# Fitting a minibinder to a greasy, arginine-lined site on an acetyl esterase

A surface that mixes oily side chains with positive charge asks two things of a binder: it must cover the nonpolar groups while leaving the charged ones with water or a polar partner. This site on an acetyl esterase from Pseudomonadota is such a surface. It is mostly helical, with leucines and aromatic rings interspersed with arginines.

The target sequence is: MSPTLTCTPPQPNAPRALSLRARLLLWFYRHIVKARLAKPMELARVQALLTRLDRWLGGGGKGFKREPISAHGVAADWISIDAPGSDRVILYLHGGGFMFRTPRLHARLAARLCRTLGARALMPHYRLAPEHPLPAAHEDCFAAYRWLLDQGQDPARIIVIGDSAGGLLALATLQRIRDAGLPLPACAVMFSPGTCVDAIRQLDPRATENDPMIGAGALDLLQRTVVAEVAMHDAAVSPCAGSLHGLPPLLLQAGSTEVLLHQSQIAAAQAHNAGTHAELQIWPHMPHVWQAVHWLPEARQALACVGEFVERHSQTQANASRAQTSTSPQAQTSGRSTEHKDFL

The starting binder, 90 residues long, is: MSILEILKKLSKDEVIELLDYLHKNGLIKGFSPVENKGKNFFAFLLNDGSILAMTFDPDKDDPEIDFEELDEDSETYKKVKKVIEENAEL

Predicted structure:
Amino acid sequence: MSPTLTCTPPQPNAPRALSLRARLLLWFYRHIVKARLAKPMELARVQALLTRLDRWLGGGGKGFKREPISAHGVAADWISIDAPGSDRVILYLHGGGFMFRTPRLHARLAARLCRTLGARALMPHYRLAPEHPLPAAHEDCFAAYRWLLDQGQDPARIIVIGDSAGGLLALATLQRIRDAGLPLPACAVMFSPGTCVDAIRQLDPRATENDPMIGAGALDLLQRTVVAEVAMHDAAVSPCAGSLHGLPPLLLQAGSTEVLLHQSQIAAAQAHNAGTHAELQIWPHMPHVWQAVHWLPEARQALACVGEFVERHSQTQANASRAQTSTSPQAQTSGRSTEHKDFL
Amino acid sequence: MSILEILKKLSKDEVIELLDYLHKNGLIKGFSPVENKGKNFFAFLLNDGSILAMTFDPDKDDPEIDFEELDEDSETYKKVKKVIEENAEL
């Protein structure tokens, strides 16, 4: 039996022992990062902190390639590994509160996703607030998806993935793809996403009390700089203000103590009510976008769950070839046969 | 017995408890993650000016934790101290 990549998603009410590395990370976050993010903030101070985290978590960029390109006028990087194993493509939409980039951290996360999914990743450098208010970022993410289609990428092998603000952009991009009548991607994955700008607007500082990383000052900066510029119920910007019908399958991963947990809960409930398949995984005590912390066992476990989800909802070239060449009569009349014994 | 000698004898859970105790009681002057020469570790600046580096293998799920004291005359010590002090100013 090959080593298992089987995902065992955490259950909300089940105990889960934290790894030593998770306990150390939470300790560092509470004593260093959150203290800084609790204070009144300026963009420069947040940028300085994120630059330090980017160097620490992103490393030297070894084990993958970054190739700059222009995707319909949007600066972007192709991120690739030596032997991807399939022809899947990730459209990776980075976090950073719509205001910041952490390019080393996100390139490493994208590379790890490439290894997990057998893919390469396109990561657009979408325009940032406040210099370019929303929906500039939305427009750039949508343009990058259209560029992938124009390059002949099979939408059934495209996976849209985003973290935090990039999770909001992932969901909003799906809505724009649907509304434009374009072919939808196979599925989407969101790490600690924002999904509802109106609900972020209504958070008070006490909402950050149990979040191990996000402090009241950082929340206030997001609210003043980005959220204040967004109209109430603006469906062009805020996914929850629009409909979630007719979207591809969604996977949302969030930590149980995150200030943004309610964002994932809103989106999952809204998708369910609209008939869209959505899986919500709530991971005990995990901090904001813990998946980016490559040395964290819980991050590797969360990515294993991404791998399982994507396998269920997308086709690889190998899977498509095997299905087409099967001698089973049911394979010709159904794309999926529960009586097919080829897996044994 | 030095803090380094104590840390080397402790279990992983006990290490976390001791570091938290030292921090809460003001015995750690500063603390930062550090990248140096492609290696990531946690550094602790103690009140006496010594720096303890906690290292572990990032590719292992349950690594052993190692500690070393940085040589106060080394370039590594100077760089790490600067990083800790800059991080404290954020």

All structures and binding outcomes here are predictions from a computational model, and none has been measured in an assay.

At the start, the binder's second helix lies along target Leu20, Arg23, Leu24, Trp27 and His31. Its strands meet the same stretch and extend to target Phe28 and Trp295. The loop after the third strand reaches target Arg21 and Arg300, while the binder's tail sits by target Arg36 and Arg52. Each round makes substitutions in the current lead, meaning the best design so far, and is judged against it.

## Around the target's Trp27 helix

Round 1 makes the binder substitution Ile28Tyr, which is predicted to be beneficial. The isoleucine, in a loop, has no lasting contact with the target, whereas the tyrosine rests against target Trp27. The longer aromatic side chain probably reaches a part of the indole ring that isoleucine cannot. This variant becomes the current lead.

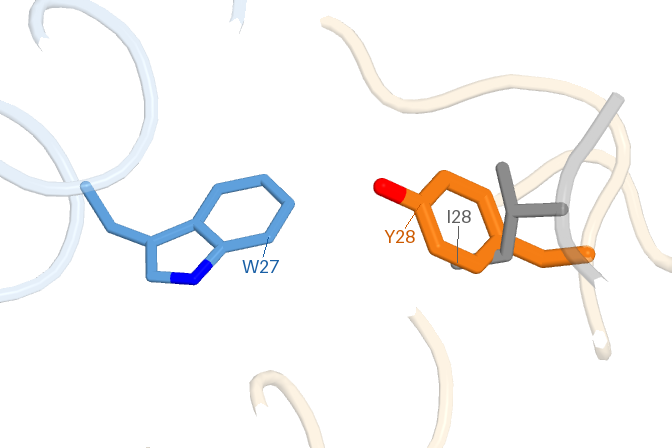
Ile28Tyr is shown beside target Trp27, with the old side chain in gray, the new one in orange and the target in blue. In every panel, a dashed line is a polar contact in that particular model; some don't hold up in repeat predictions, and the text doesn't count them.

Round 2 pairs Leu19Glu with Pro58Ser, and the modelled interface deteriorates sharply. In the current lead, Leu19 of the second helix lies against target Trp27, while Pro58, in a loop, touches target Trp295 and hydrogen-bonds through its backbone to target Arg300. The variant cannot be placed reliably, so its contacts are unknown. Burying a carboxylate beside an indole could be costly, but neither change is tested alone. Both are discarded.

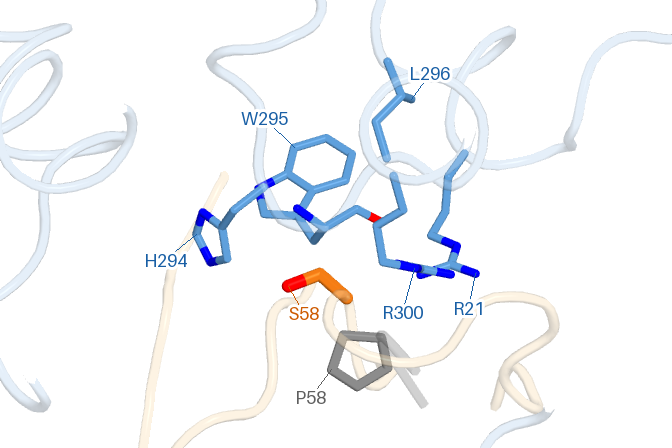
Pro58Ser is overlaid on the earlier design's pose, near target Arg21, His294, Trp295 and Arg300.

In round 3, Ile16Lys, Ile65Lys and Leu90Gln together are expected to reduce affinity. Binder Ile16 nestles among target Leu20, Arg23 and Leu24, but a lysine there only grazes target Trp27. Binder position 65 loses its contact with target Leu20. At the tail, Gln90 trades packing against target Arg36 and Leu49 for a hydrogen bond to target Arg52. The binder also shifts, and its Asp20 gains a hydrogen bond to target His31. Lysines seem poorly suited to a leucine patch bordered by positive charge, although the three effects cannot be separated. The current lead stands.

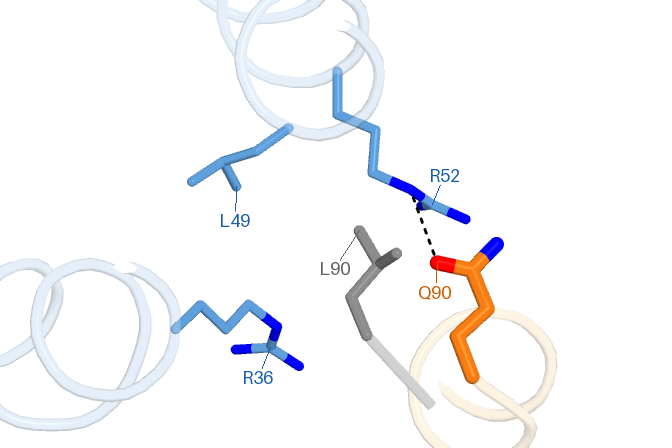
Leu90Gln is shown with target Arg36, Leu49 and Arg52.

Round 4 combines Asp20Ala, Ala88Leu and Glu89Thr, and the modelled interaction gets much weaker. Beforehand, binder Asp20 hydrogen-bonds to target Trp27, while binder Ala88 and Glu89, in the third helix, only brush target Arg36. Afterwards, no dependable arrangement emerges. An alanine side chain cannot accept a hydrogen bond from the indole NH, which is one plausible cause, but the third-helix changes may also contribute. None is kept.

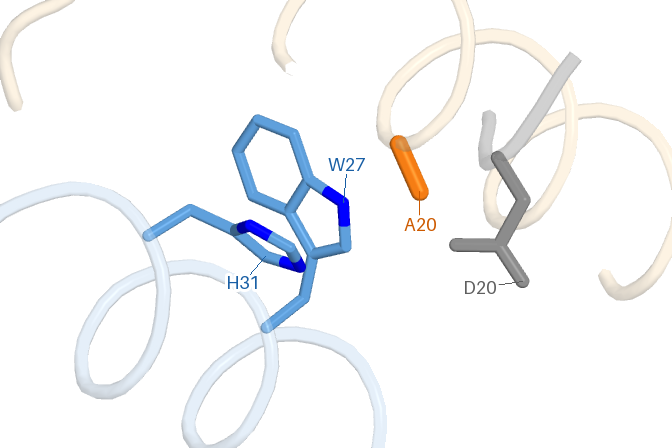
Asp20Ala is shown with target Trp27 and His31.

Phe31Trp, alone in round 5, is predicted to be strongly deleterious. From the binder's first strand, Phe31 fits against target Trp27 and Phe28. With tryptophan there, the model finds no convincing placement for the binder. Since both residues are aromatic, the likely difficulty is shape: the double ring may be too large for the space. Phenylalanine stays.

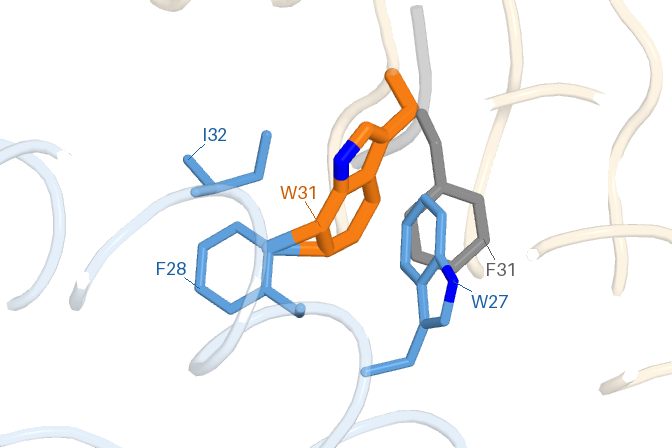
Phe31Trp is shown with target Trp27, Phe28 and Ile32.

## The loop facing target Arg21 and Arg300

Round 6 introduces Phe56Leu, Asp57Phe and Asp59Ser, a set predicted to be neutral. Binder Phe56, on the third strand, contacts target Arg21 and Trp295. Leucine instead meets target Leu20, Arg21 and Leu24, and its backbone hydrogen-bonds to that arginine. Binder position 57 skims target Arg21 with either side chain, position 59 loses a faint contact with target Arg300, and binder Ile16 leaves target Leu20. Gains and losses appear to cancel, and the current lead is unchanged.

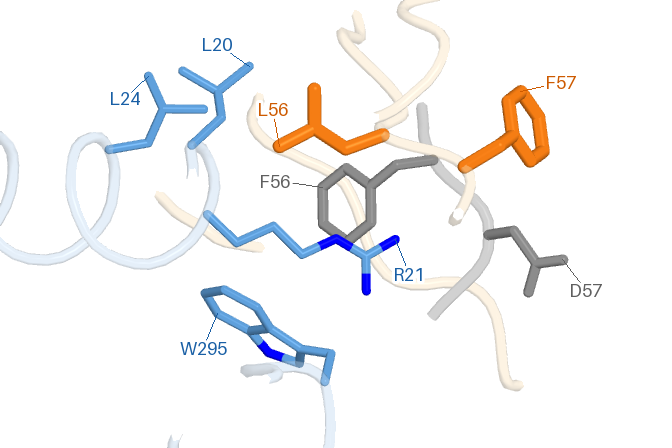
Phe56Leu and Asp57Phe are shown with target Leu20, Arg21, Leu24 and Trp295.

With Asp57His and Pro58Leu in round 7, the modelled interaction becomes far weaker. Binder Asp57 has only a glancing contact with target Arg21, while Pro58 engages target Trp295 and Arg300. The variant has no trustworthy bound structure to compare. Replacing an acid and a rigid proline side by side might reshape the loop, but the contacts do not identify the cause. The pair is dropped.

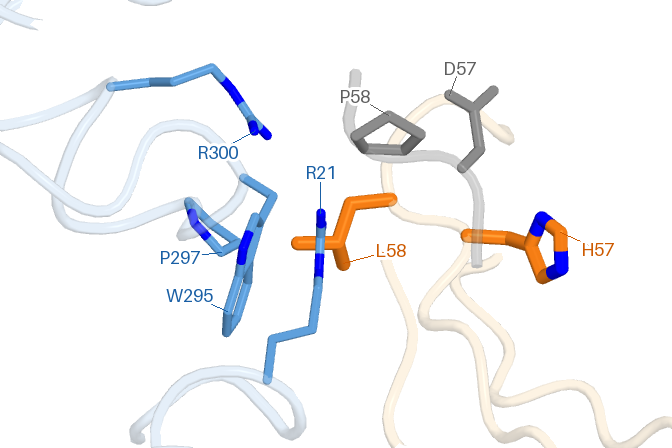
Pro58Leu and Asp57His are overlaid on the earlier design's pose, near target Arg21, Trp295, Pro297 and Arg300.

## The aromatic surface of target Trp27, Phe28 and Trp295

Round 8 tries Phe31Tyr, and the modelled interface deteriorates. The tyrosine keeps the contacts with target Trp27 and Phe28 and adds target Ile32. Elsewhere, however, binder Ile16 parts from target Leu20, and binder Leu90 from target Arg36. Taken with the larger penalty for tryptophan, this suggests a snug site where even an added hydroxyl disturbs how the binder sits. The substitution is not adopted.

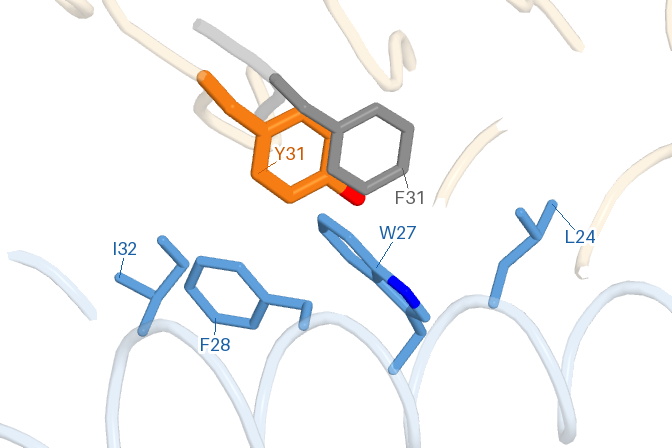
Phe31Tyr is shown with target Leu24, Trp27, Phe28 and Ile32.

In round 9, Tyr28Lys is expected to reduce affinity greatly. The binder loses the ring that lies against target Trp27, and its position on the target becomes uncertain. Lysine can interact favorably with an indole, but here it fares worse than even the original isoleucine, which made no steady contact. Lost packing is therefore probably only part of the explanation, and the charge itself may be unwelcome. Tyr28 remains.

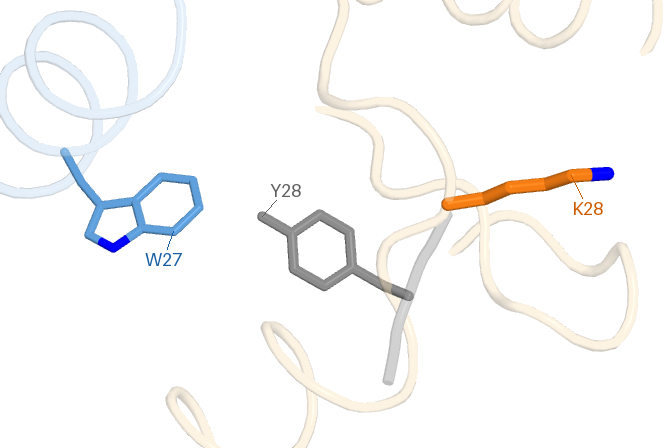
Tyr28Lys is overlaid on the earlier design's pose, beside target Trp27.

Round 10 brings Pro33Ile and Leu90Ala, and the modelled interaction gets much stronger. On the binder's first strand, Pro33 touches target Phe28 and Trp56, whereas isoleucine spans target Phe28 and Trp295. At the tail, alanine gives up packing against target Arg36 and Leu49, retaining only light contact with target Leu49 and Arg52.

The effects spread. Binder Val15 now meets target Leu20, binder Pro58 meets target His294, and the backbone of binder Asp57 bonds to target Arg21, while binder Ile16 loses target Leu20 and Leu24. Isoleucine suits a strand and offers a branched nonpolar surface to the rings, so it is an attractive explanation, but the result belongs to the pair. Both enter the current lead.

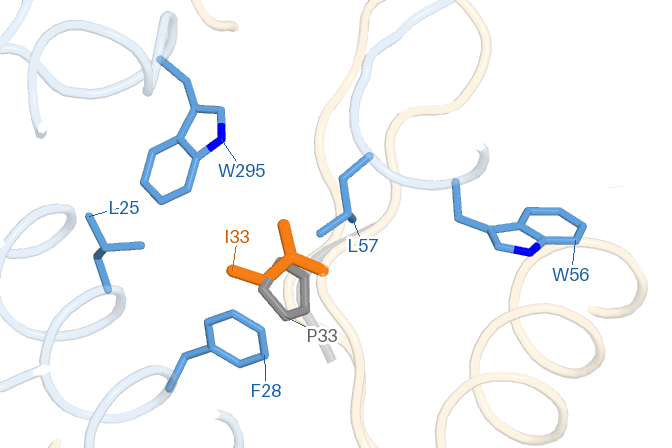
Pro33Ile is shown with target Leu25, Phe28, Trp56, Leu57 and Trp295.

## The binder's second helix and the surrounding contacts

Leu19His, Asn40Leu and Pro63Asn make up round 11, and together they are predicted to be beneficial. Binder His19 keeps the contact with target Trp27 and adds target Leu24. On the second strand, Leu40 touches target Trp295 as the asparagine did, now with a wholly nonpolar side chain. Binder Asn63 hydrogen-bonds to target Arg21, which the proline bound through its backbone.

Elsewhere, binder Ile16 regains target Leu24, binder Glu35 bonds to target His294, and binder Phe42 meets target Arg21, while binder residues 56 to 58 give up contacts with target Trp295, Arg21 and His294. Better coverage of nonpolar surface may outweigh those losses. All three substitutions are carried forward.

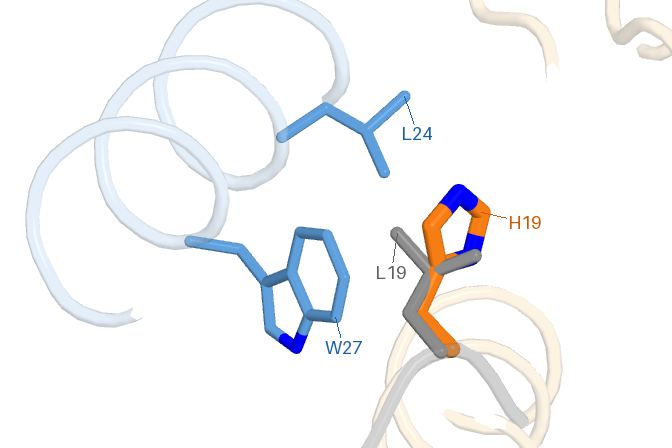
Leu19His is shown with target Leu24 and Trp27.

Round 12 tests His23Arg, Ser32Asp and Lys82Met, and the modelled interface deteriorates markedly. Binder position 23 still lies against target Trp27 and His31. Binder Asp32 presses on target Phe28, which serine scarcely reached, and Met82 lacks the lysine's contact with target Trp56. Binder Val15, Glu35 and Phe42 also lose their recently gained contacts. An acid against a phenyl ring and an extra cation near an arginine-rich surface are both possible liabilities. The set is rejected.

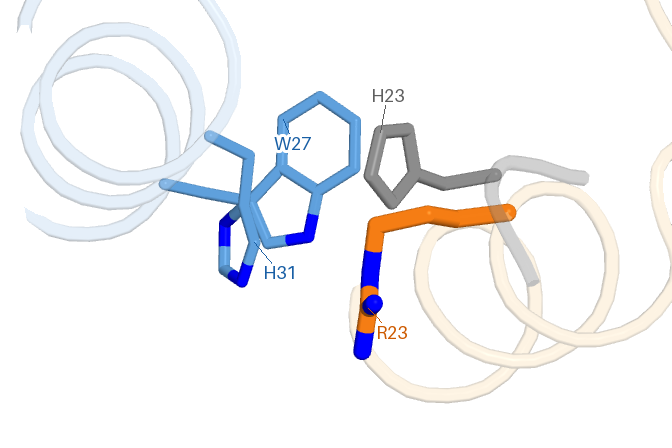
His23Arg is shown with target Trp27 and His31.

In round 13, Lys12Glu with His19Phe is expected to enhance affinity. Both binder positions keep their partners: target Leu20 for position 12, and target Leu24 and Trp27 for position 19. Binder Met54 gains target Leu20 and the Asp57 backbone regains target Arg21, as binder Val15 and Phe42 lose their packing on those respective residues. Phenylalanine is probably easier to bury than histidine, and glutamate may complement the nearby target arginines, though neither effect is isolated. Both join the current lead.

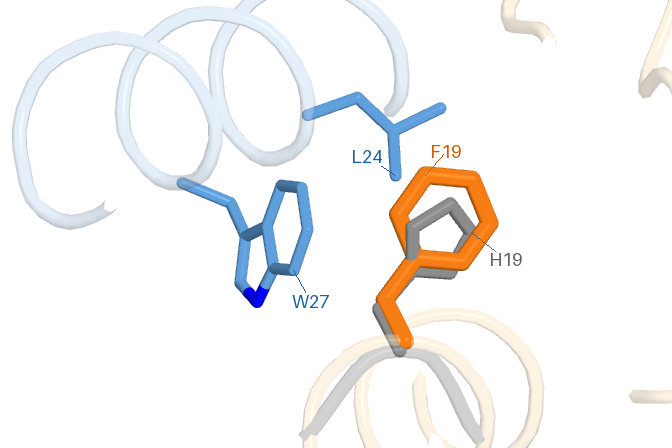
His19Phe is shown with target Leu24 and Trp27.

Round 14 makes Pro58Ile, which leaves the modelled interaction about as strong as before. Isoleucine preserves the loop's backbone hydrogen bond to target Arg300 and adds packing against target Trp295, while binder Asp57 loses its bond to target Arg21. Proline is thus dispensable in this background, a warning against blaming rounds 2 and 7 simply on its removal. With no clear gain, Pro58 is retained.

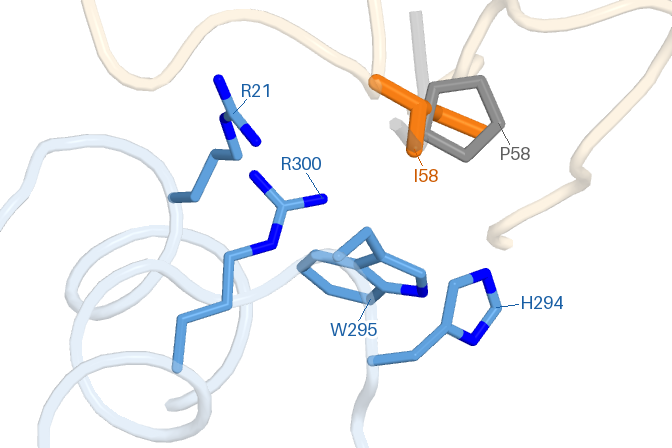
Pro58Ile is shown with target Arg21, His294, Trp295 and Arg300.

Val15Pro and Ser32Val, in round 15, are predicted to be deleterious. Binder Val15 lightly touches target Leu20 and Leu24, and proline settles more firmly on the former. Binder position 32 loses its slight contact with target Phe28. Although binder Glu86 gains target Arg52, binder Glu12 and Met54 leave target Leu20, and the salt bridge from binder Asp13 to target Arg23 breaks. Proline lacks a backbone NH and may distort the second helix, though the strand substitution could share responsibility. Neither is kept.

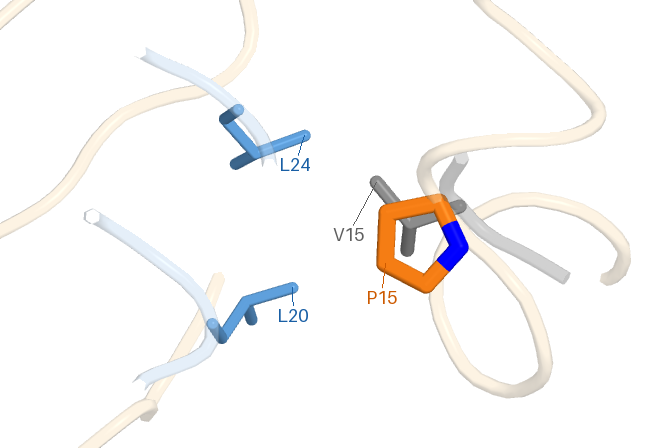
Val15Pro is shown with target Leu20 and Leu24.

## The interface as a whole

The best design is the one from round 13, carrying Lys12Glu, Leu19Phe, Ile28Tyr, Pro33Ile, Asn40Leu, Pro63Asn and Leu90Ala. Its interface is modelled with confidence, and its predicted binding is far stronger than that of the starting design.

Its sequence is: MSILEILKKLSEDEVIELFDYLHKNGLYKGFSIVENKGKLFFAFLLNDGSILAMTFDPDKDDNEIDFEELDEDSETYKKVKKVIEENAEA

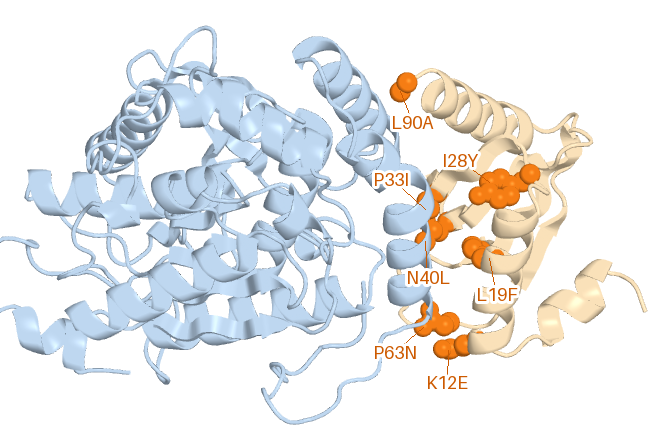
The whole final complex is shown with the target in pale blue, the binder in pale orange and the side chains that differ from the start as orange spheres.

The predictions favor a nonpolar cover over target Leu20, Leu24, Trp27, Phe28 and Trp295. The binder supplies it through phenylalanines at 19, 31, 42, 44 and 56, together with Ile16, Ile33, Leu40, Met54 and Ile65. The clearest evidence comes from single substitutions. Binder position 31 prefers phenylalanine to tyrosine and especially to tryptophan. Position 28 prefers tyrosine to isoleucine or lysine, even though Tyr28 is not among the final design's steady contacts. Support for Phe19, Ile33 and Leu40 comes only from combined changes.

Around that cover, the favored design offers acids and hydrogen-bond partners. Binder Asp13, Glu35 and Asp61 form salt bridges with target Arg23, Arg108 and Arg300, respectively. Binder Asp20 hydrogen-bonds to target Trp27, with binder His23 lying against the same ring. The loop spanning binder positions 57 to 62 holds target Arg21 and Arg300 largely through its backbone, and position 58 accepts either proline or isoleucine.

The predictions argue against a larger ring at binder position 31 and against lysine at 28. More tentatively, because these changes came in groups, they discourage charged side chains at 16, 19, 32 and 65, arginine at 23, removal of Asp20 and proline within the second helix. Overall, they favor well-fitted nonpolar side chains on the target's leucines and rings, with negative charge placed where its arginines can reach it.